# Mutating a minibinder against a GNAT family N-acetyltransferase

Our target is a GNAT family N-acetyltransferase: MNSDPGWSLRPATAADVEPLAELRAQVMRADLERLGRYDDHRVRQRLRDNFSPRHTTVVLVDHALAGCVTVRPDERGGRYLEYFYLRPQHQGRGLGTAVLRHVLAEADEAGEPVRLQALQGSASRRLYERHGFTAEREDPIDVFMHRPAPSAPTP

Our starting minibinder is: MSKKPTPEQEKEFEELLEKLRKRPDSSTVQEKLYDFFREYPTKELLERMLEFIKENIKEPSSSILDFEYFVRRLLREVEEAENQ

Every structure and binding effect here is predicted by computation, and none is measured.

## The binder's loops and helix faces

Round 1 mutates the binder with D25Y, which is predicted to improve binding. Neither the aspartate nor the tyrosine in this loop holds a steady contact with the target. Elsewhere, binder R76 moves near the like-charged target R54, so the contacts don't explain the gain. This variant becomes the parent, the best design so far, on which we build.

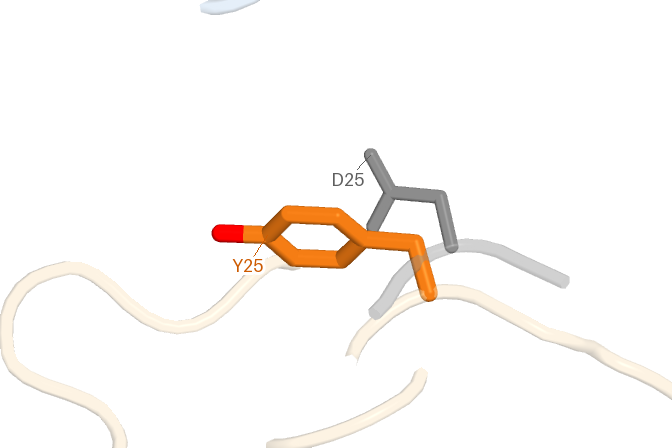
D25Y, with the old side chain gray and the new one orange; target residues, blue in other close-ups, are too distant to draw. These views use one predicted model apiece and draw its polar contacts as dashes; the description keeps to bonds found in a majority of the models.

In round 2, F70L is inferior by the score. In the parent, F70 on helix 4 rests against target D49 and has a backbone hydrogen bond to target N50. Leucine keeps neither, and the binder sits differently, which suggests that the broad ring helps seat it. We keep F70.

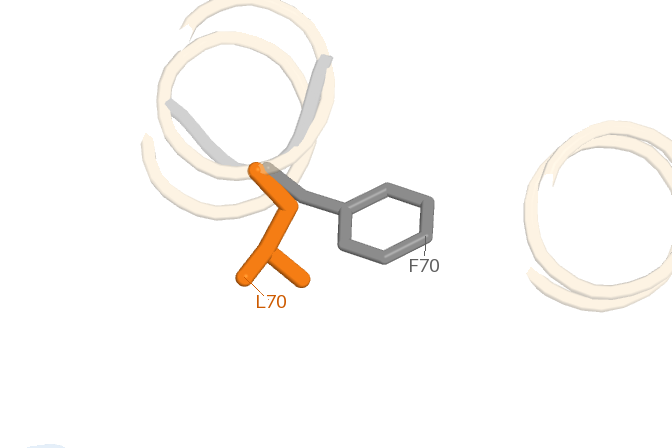
F70L, with the old binder laid onto the new pose and no target residue near enough to draw.

Round 3 pairs Y34Q with S62N, and is expected to hurt greatly. The parent's Y34, on helix 2, lies against target R46 and D49 and hydrogen-bonds to R46. Its S62, on helix 4, nestles against target Q117, D142 and F144 and hydrogen-bonds to D142. The variant cannot be placed reliably, and we drop it without knowing which mutation is responsible.

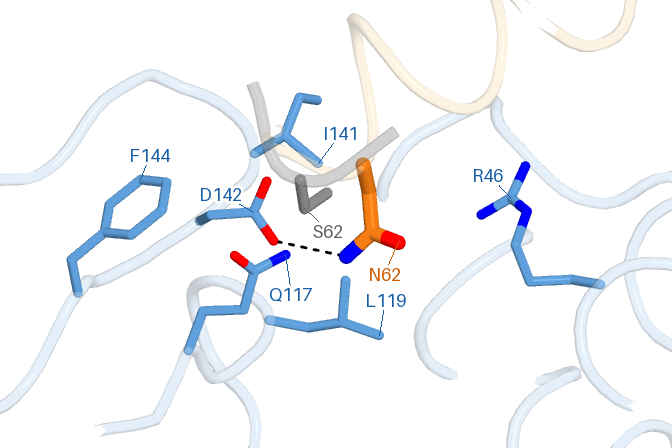
S62N, with target residues including Q117, D142 and F144.

E59N, in round 4, is predicted to leave binding about the same. Glutamate and asparagine in this binder loop both only graze target R137, so the negative charge probably contributes little. The parent stands.

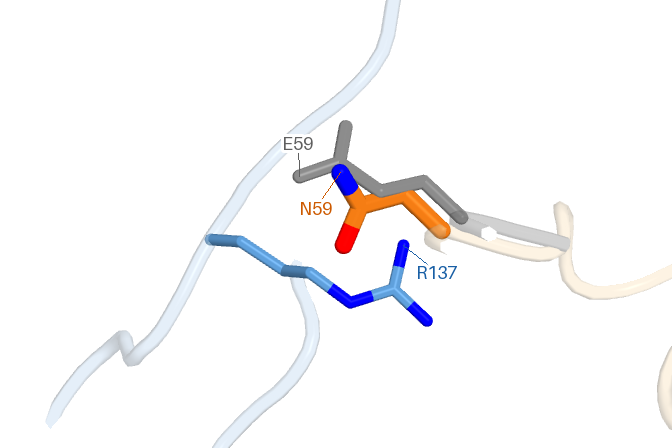
E59N beside target R137.

Round 5 brings R76K, which is predicted to impair binding severely. The parent's R76, on helix 4, sits near target R54, another positive charge. Lysine preserves that charge, yet no dependable pose emerges. The contacts don't account for so large a loss, and R76 stays.

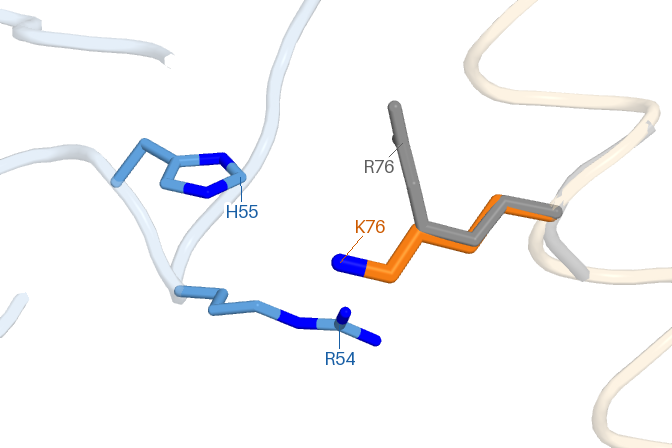
R76K laid onto the earlier design's pose, with target R54 and H55.

In round 6, Y34R is far inferior by the score. The binder gives up the ring that lies against target R46 and D49, along with its hydrogen bond to R46, and its placement becomes uncertain. Arginine could in principle pair with D49, but it probably fits less well and may repel R46. We keep tyrosine.

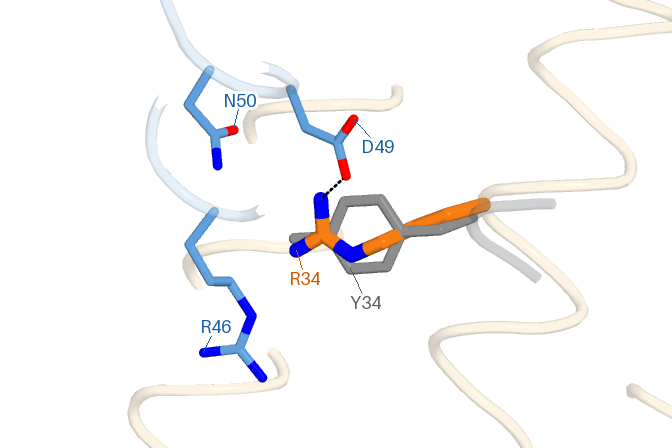
Y34R with target R46, D49 and N50.

## The target's arginines and the surface around D49

Round 7 tries E31D, and it is expected to help. On binder helix 2, glutamate forms a salt bridge with target R46, whereas aspartate bridges to both R42 and R46. The shorter side chain seems to position its charge better between them. Binder Y25 also gains a backbone hydrogen bond to target R37, although binder Y34 loses its hydrogen bond to R46, and binder D66 and Y69 lose contacts with target N50. D31 joins the parent.

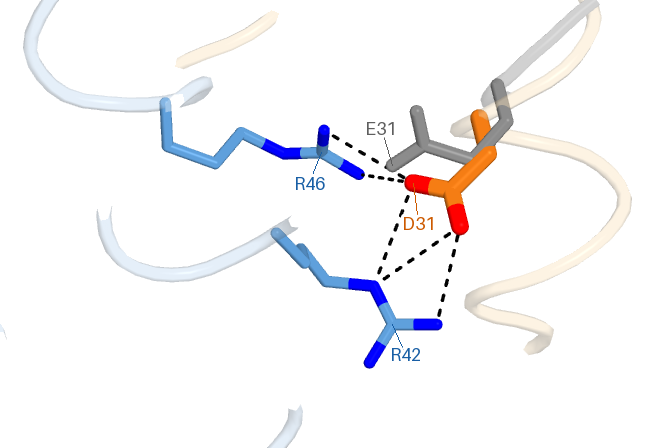
E31D with target R42 and R46.

Y69L, in round 8, is predicted to impair binding. Both side chains lean on target R72 from helix 4, while elsewhere binder S27 loses touch with target R42. A flat ring may suit arginine's flat charged group better than leucine does, though the contacts don't settle this. Y69 remains.

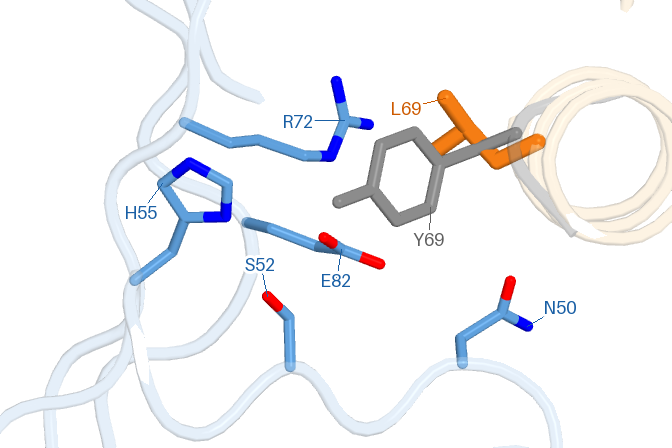
Y69L among target N50, S52, H55, R72 and E82.

Round 9 combines R38Y and F70D, and the pair is far inferior by the score. Both parent residues meet target D49: R38 through a salt bridge, and F70 through packing. The mutations remove a positive partner and introduce a potentially repelling acid, and no convincing pose results. Either could be to blame, and neither is kept.

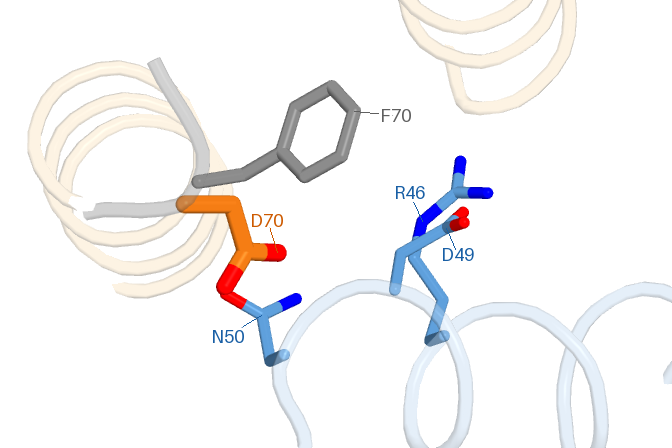
F70D laid onto the earlier design's pose, with target R46, D49 and N50.

In round 10, Y34M is expected to hurt badly. The parent's tyrosine now lies against target R46 and D49 without a hydrogen bond, yet replacing it with flexible methionine leaves the binder without a reliable placement. Hydrophobicity alone seems insufficient here, so we stay with Y34.

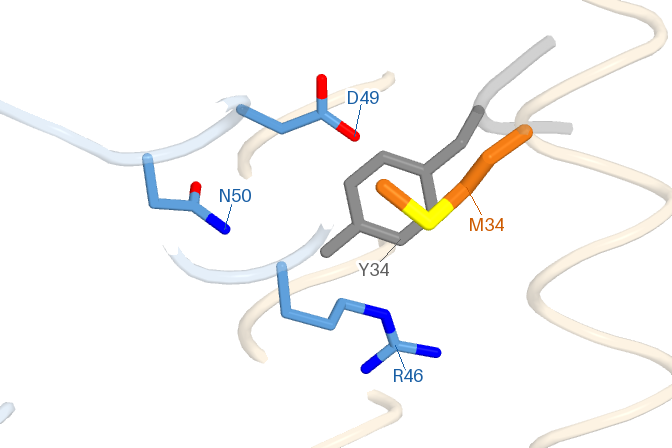
Y34M with target R46, D49 and N50.

## The basic patch at target R37, R42 and R46

Round 11 restores the starting residue with Y25D, and is inferior by the score. In this parent, Y25 has a backbone hydrogen bond to target R37 and rests against target D139. Aspartate merely brushes R37, and an acid is plausibly a poor neighbour for D139. Tyrosine stays.

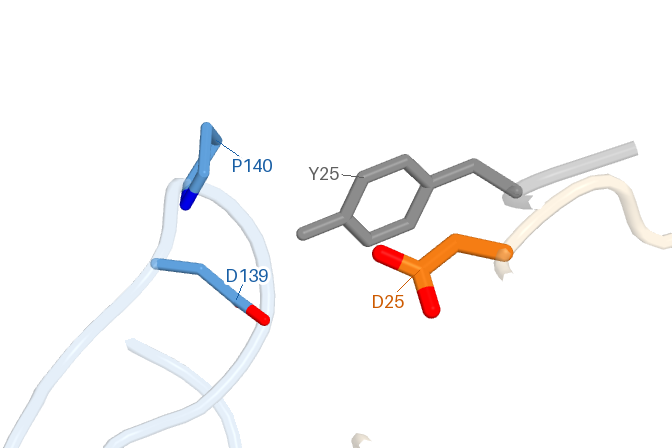
Y25D with target D139 and P140.

Round 12 makes D31L, which is predicted to impair binding sharply. Leucine is close to aspartate in size, but cannot form its salt bridges to target R42 and R46, and the modelled complex becomes unreliable. Charge appears to be what matters, and we retain D31.

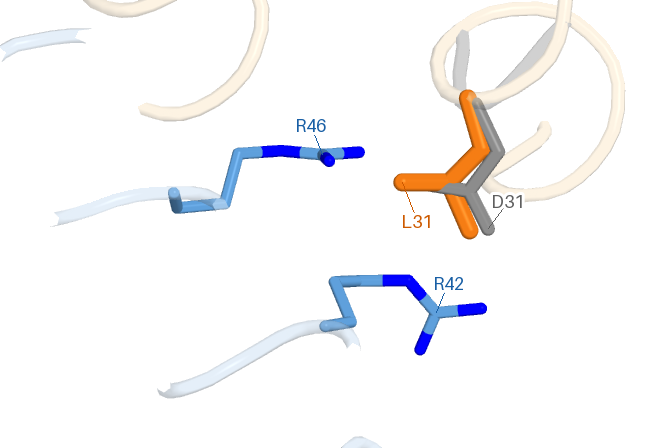
D31L laid onto the earlier design's pose, with target R42 and R46.

S27E, in round 13, is superior by the score. Serine on binder helix 2 simply rests against target R42. Glutamate keeps that contact and adds salt bridges to target R37, R42 and R46, so its reach and negative charge appear well matched to this cluster. We carry E27 forward.

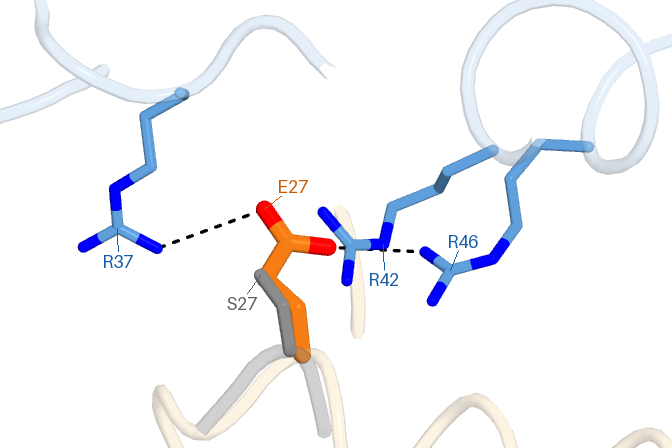
S27E with target R37, R42 and R46.

## Target D49 and its flanks

In round 14, F70N is expected to hurt a great deal. A small polar amide replaces the binder ring that lies against target D49, and no trustworthy pose is found. As with leucine, losing the broad aromatic surface is a likely cause. The parent is unchanged.

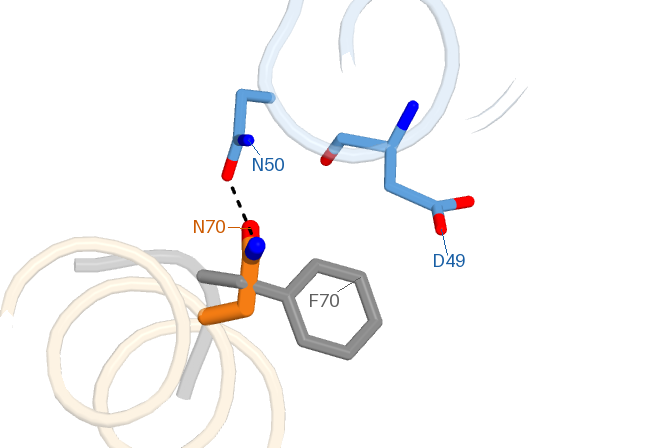
F70N with target D49 and N50.

Round 15 reverses a charge with E27R, and is far inferior by the score. The salt bridges to target R37, R42 and R46 vanish, leaving only a glancing contact with R37. Binder Y25 loses its backbone hydrogen bond to R37, and binder R38 ends up near the like-charged R46. The basic patch presumably repels the new arginine, so E27 stays.

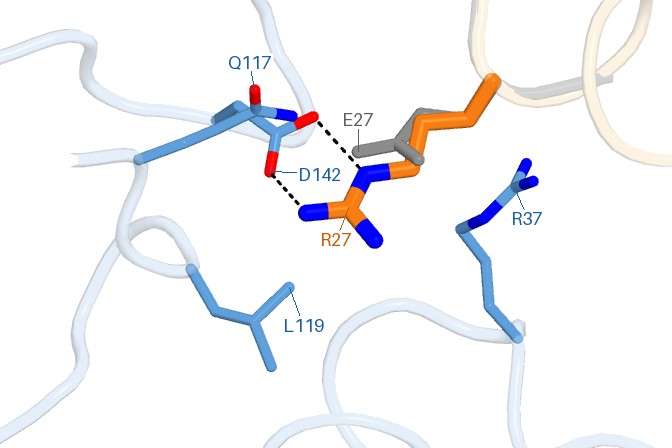
E27R, with the old binder laid onto the new pose and target R37, Q117, L119 and D142 drawn.

F70R, in round 16, is predicted to impair binding severely. You might expect arginine to pair with target D49, where phenylalanine only packs, but the binder can no longer be placed with confidence. Shape seems to count for more than complementary charge here. We keep F70.

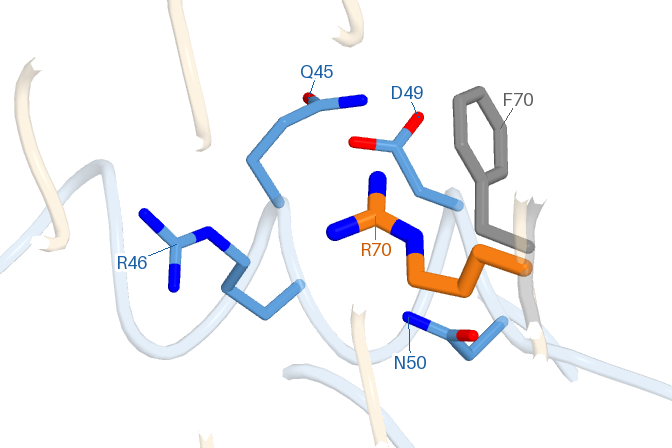
F70R laid onto the earlier design's pose, with target Q45, R46, D49 and N50.

Round 17 makes Q30V and R72L in the binder, and together they are expected to help. Position 30 hardly reaches target R46 before or after, and position 72 lies against target E75 either way. Elsewhere, binder S63 gains a hydrogen bond to target R46 and binder R73 settles against target N50, while binder E27 loses its salt bridge to target R42. The benefit may be indirect, and we can't credit either mutation alone. Both enter the parent.

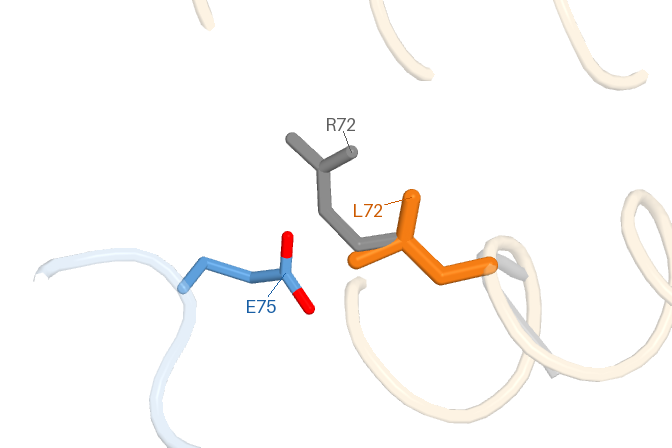
Binder R72L beside target E75.

In round 18, Y34L is inferior by the score. Leucine preserves the packing against target R46 and D49, but lacks the hydrogen bond that tyrosine now makes to target N50. Binder D66 and R73 pick up hydrogen bonds to N50, apparently without making up for the ring and its hydroxyl. Y34 is retained.

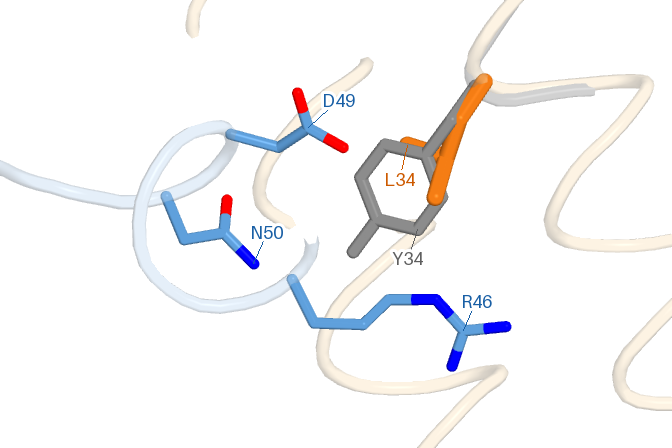
Y34L with target R46, D49 and N50.

Round 19 tries F70W, and predicted binding is essentially unchanged. Tryptophan still lies against target D49, adds a hydrogen bond to its backbone and reaches target N50. Binder R73 loses just those added contacts, so the exchange may cancel out. The parent keeps F70.

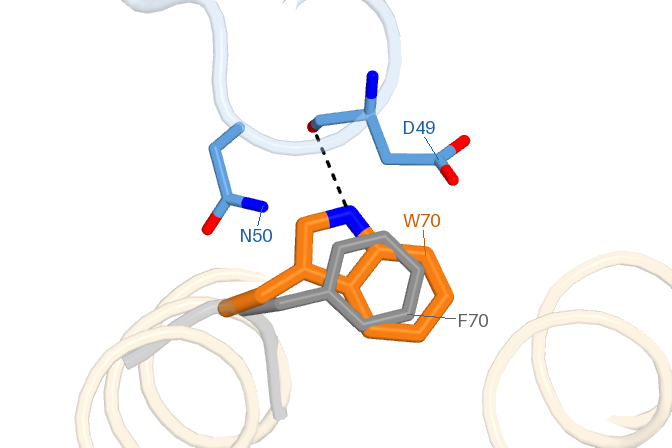
F70W with target D49 and N50.

## The whole interface

The best design is the round 17 variant, which carries D25Y, S27E, Q30V, E31D and R72L. It is far superior to the start by the score, and its interface is predicted with confidence.

Its sequence is: MSKKPTPEQEKEFEELLEKLRKRPYSETVVDKLYDFFREYPTKELLERMLEFIKENIKEPSSSILDFEYFVLRLLREVEEAENQ

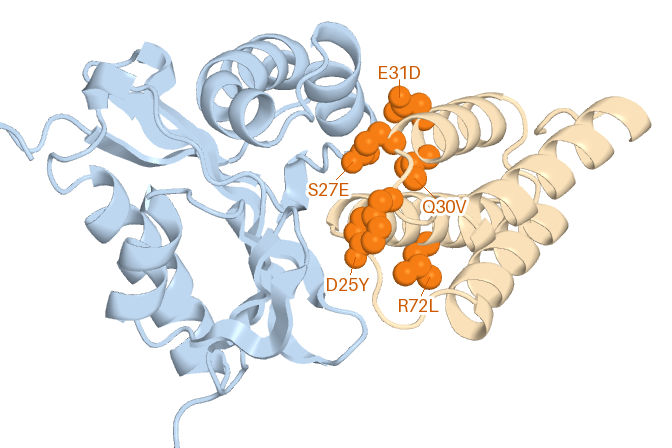
The final complex, with the target pale blue, the binder pale orange and side chains that differ from the start as orange spheres.

So what does this target want? The predictions favor acids facing target R37, R42 and R46: glutamate at binder position 27 and aspartate at 31. They disfavor arginine at 27 and leucine at 31.

Around target D49, they favor aromatic rings: tyrosine at binder position 34, and phenylalanine or tryptophan at 70. Every nonaromatic replacement tried at either position belongs to an inferior variant. Tyrosine is also preferred to aspartate at binder position 25 and to leucine at 69, while V30 and L72 are supported only as a pair.

Binder R38, which pairs with target D49, and binder S62, which hydrogen-bonds to target D142, look worth preserving, though neither is mutated alone. At binder position 76, which ends up salt-bridged to target E75, arginine is strongly preferred to lysine. Above all, the predictions favor meeting the basic patch with negative charge and avoiding any loss of the rings beside target D49.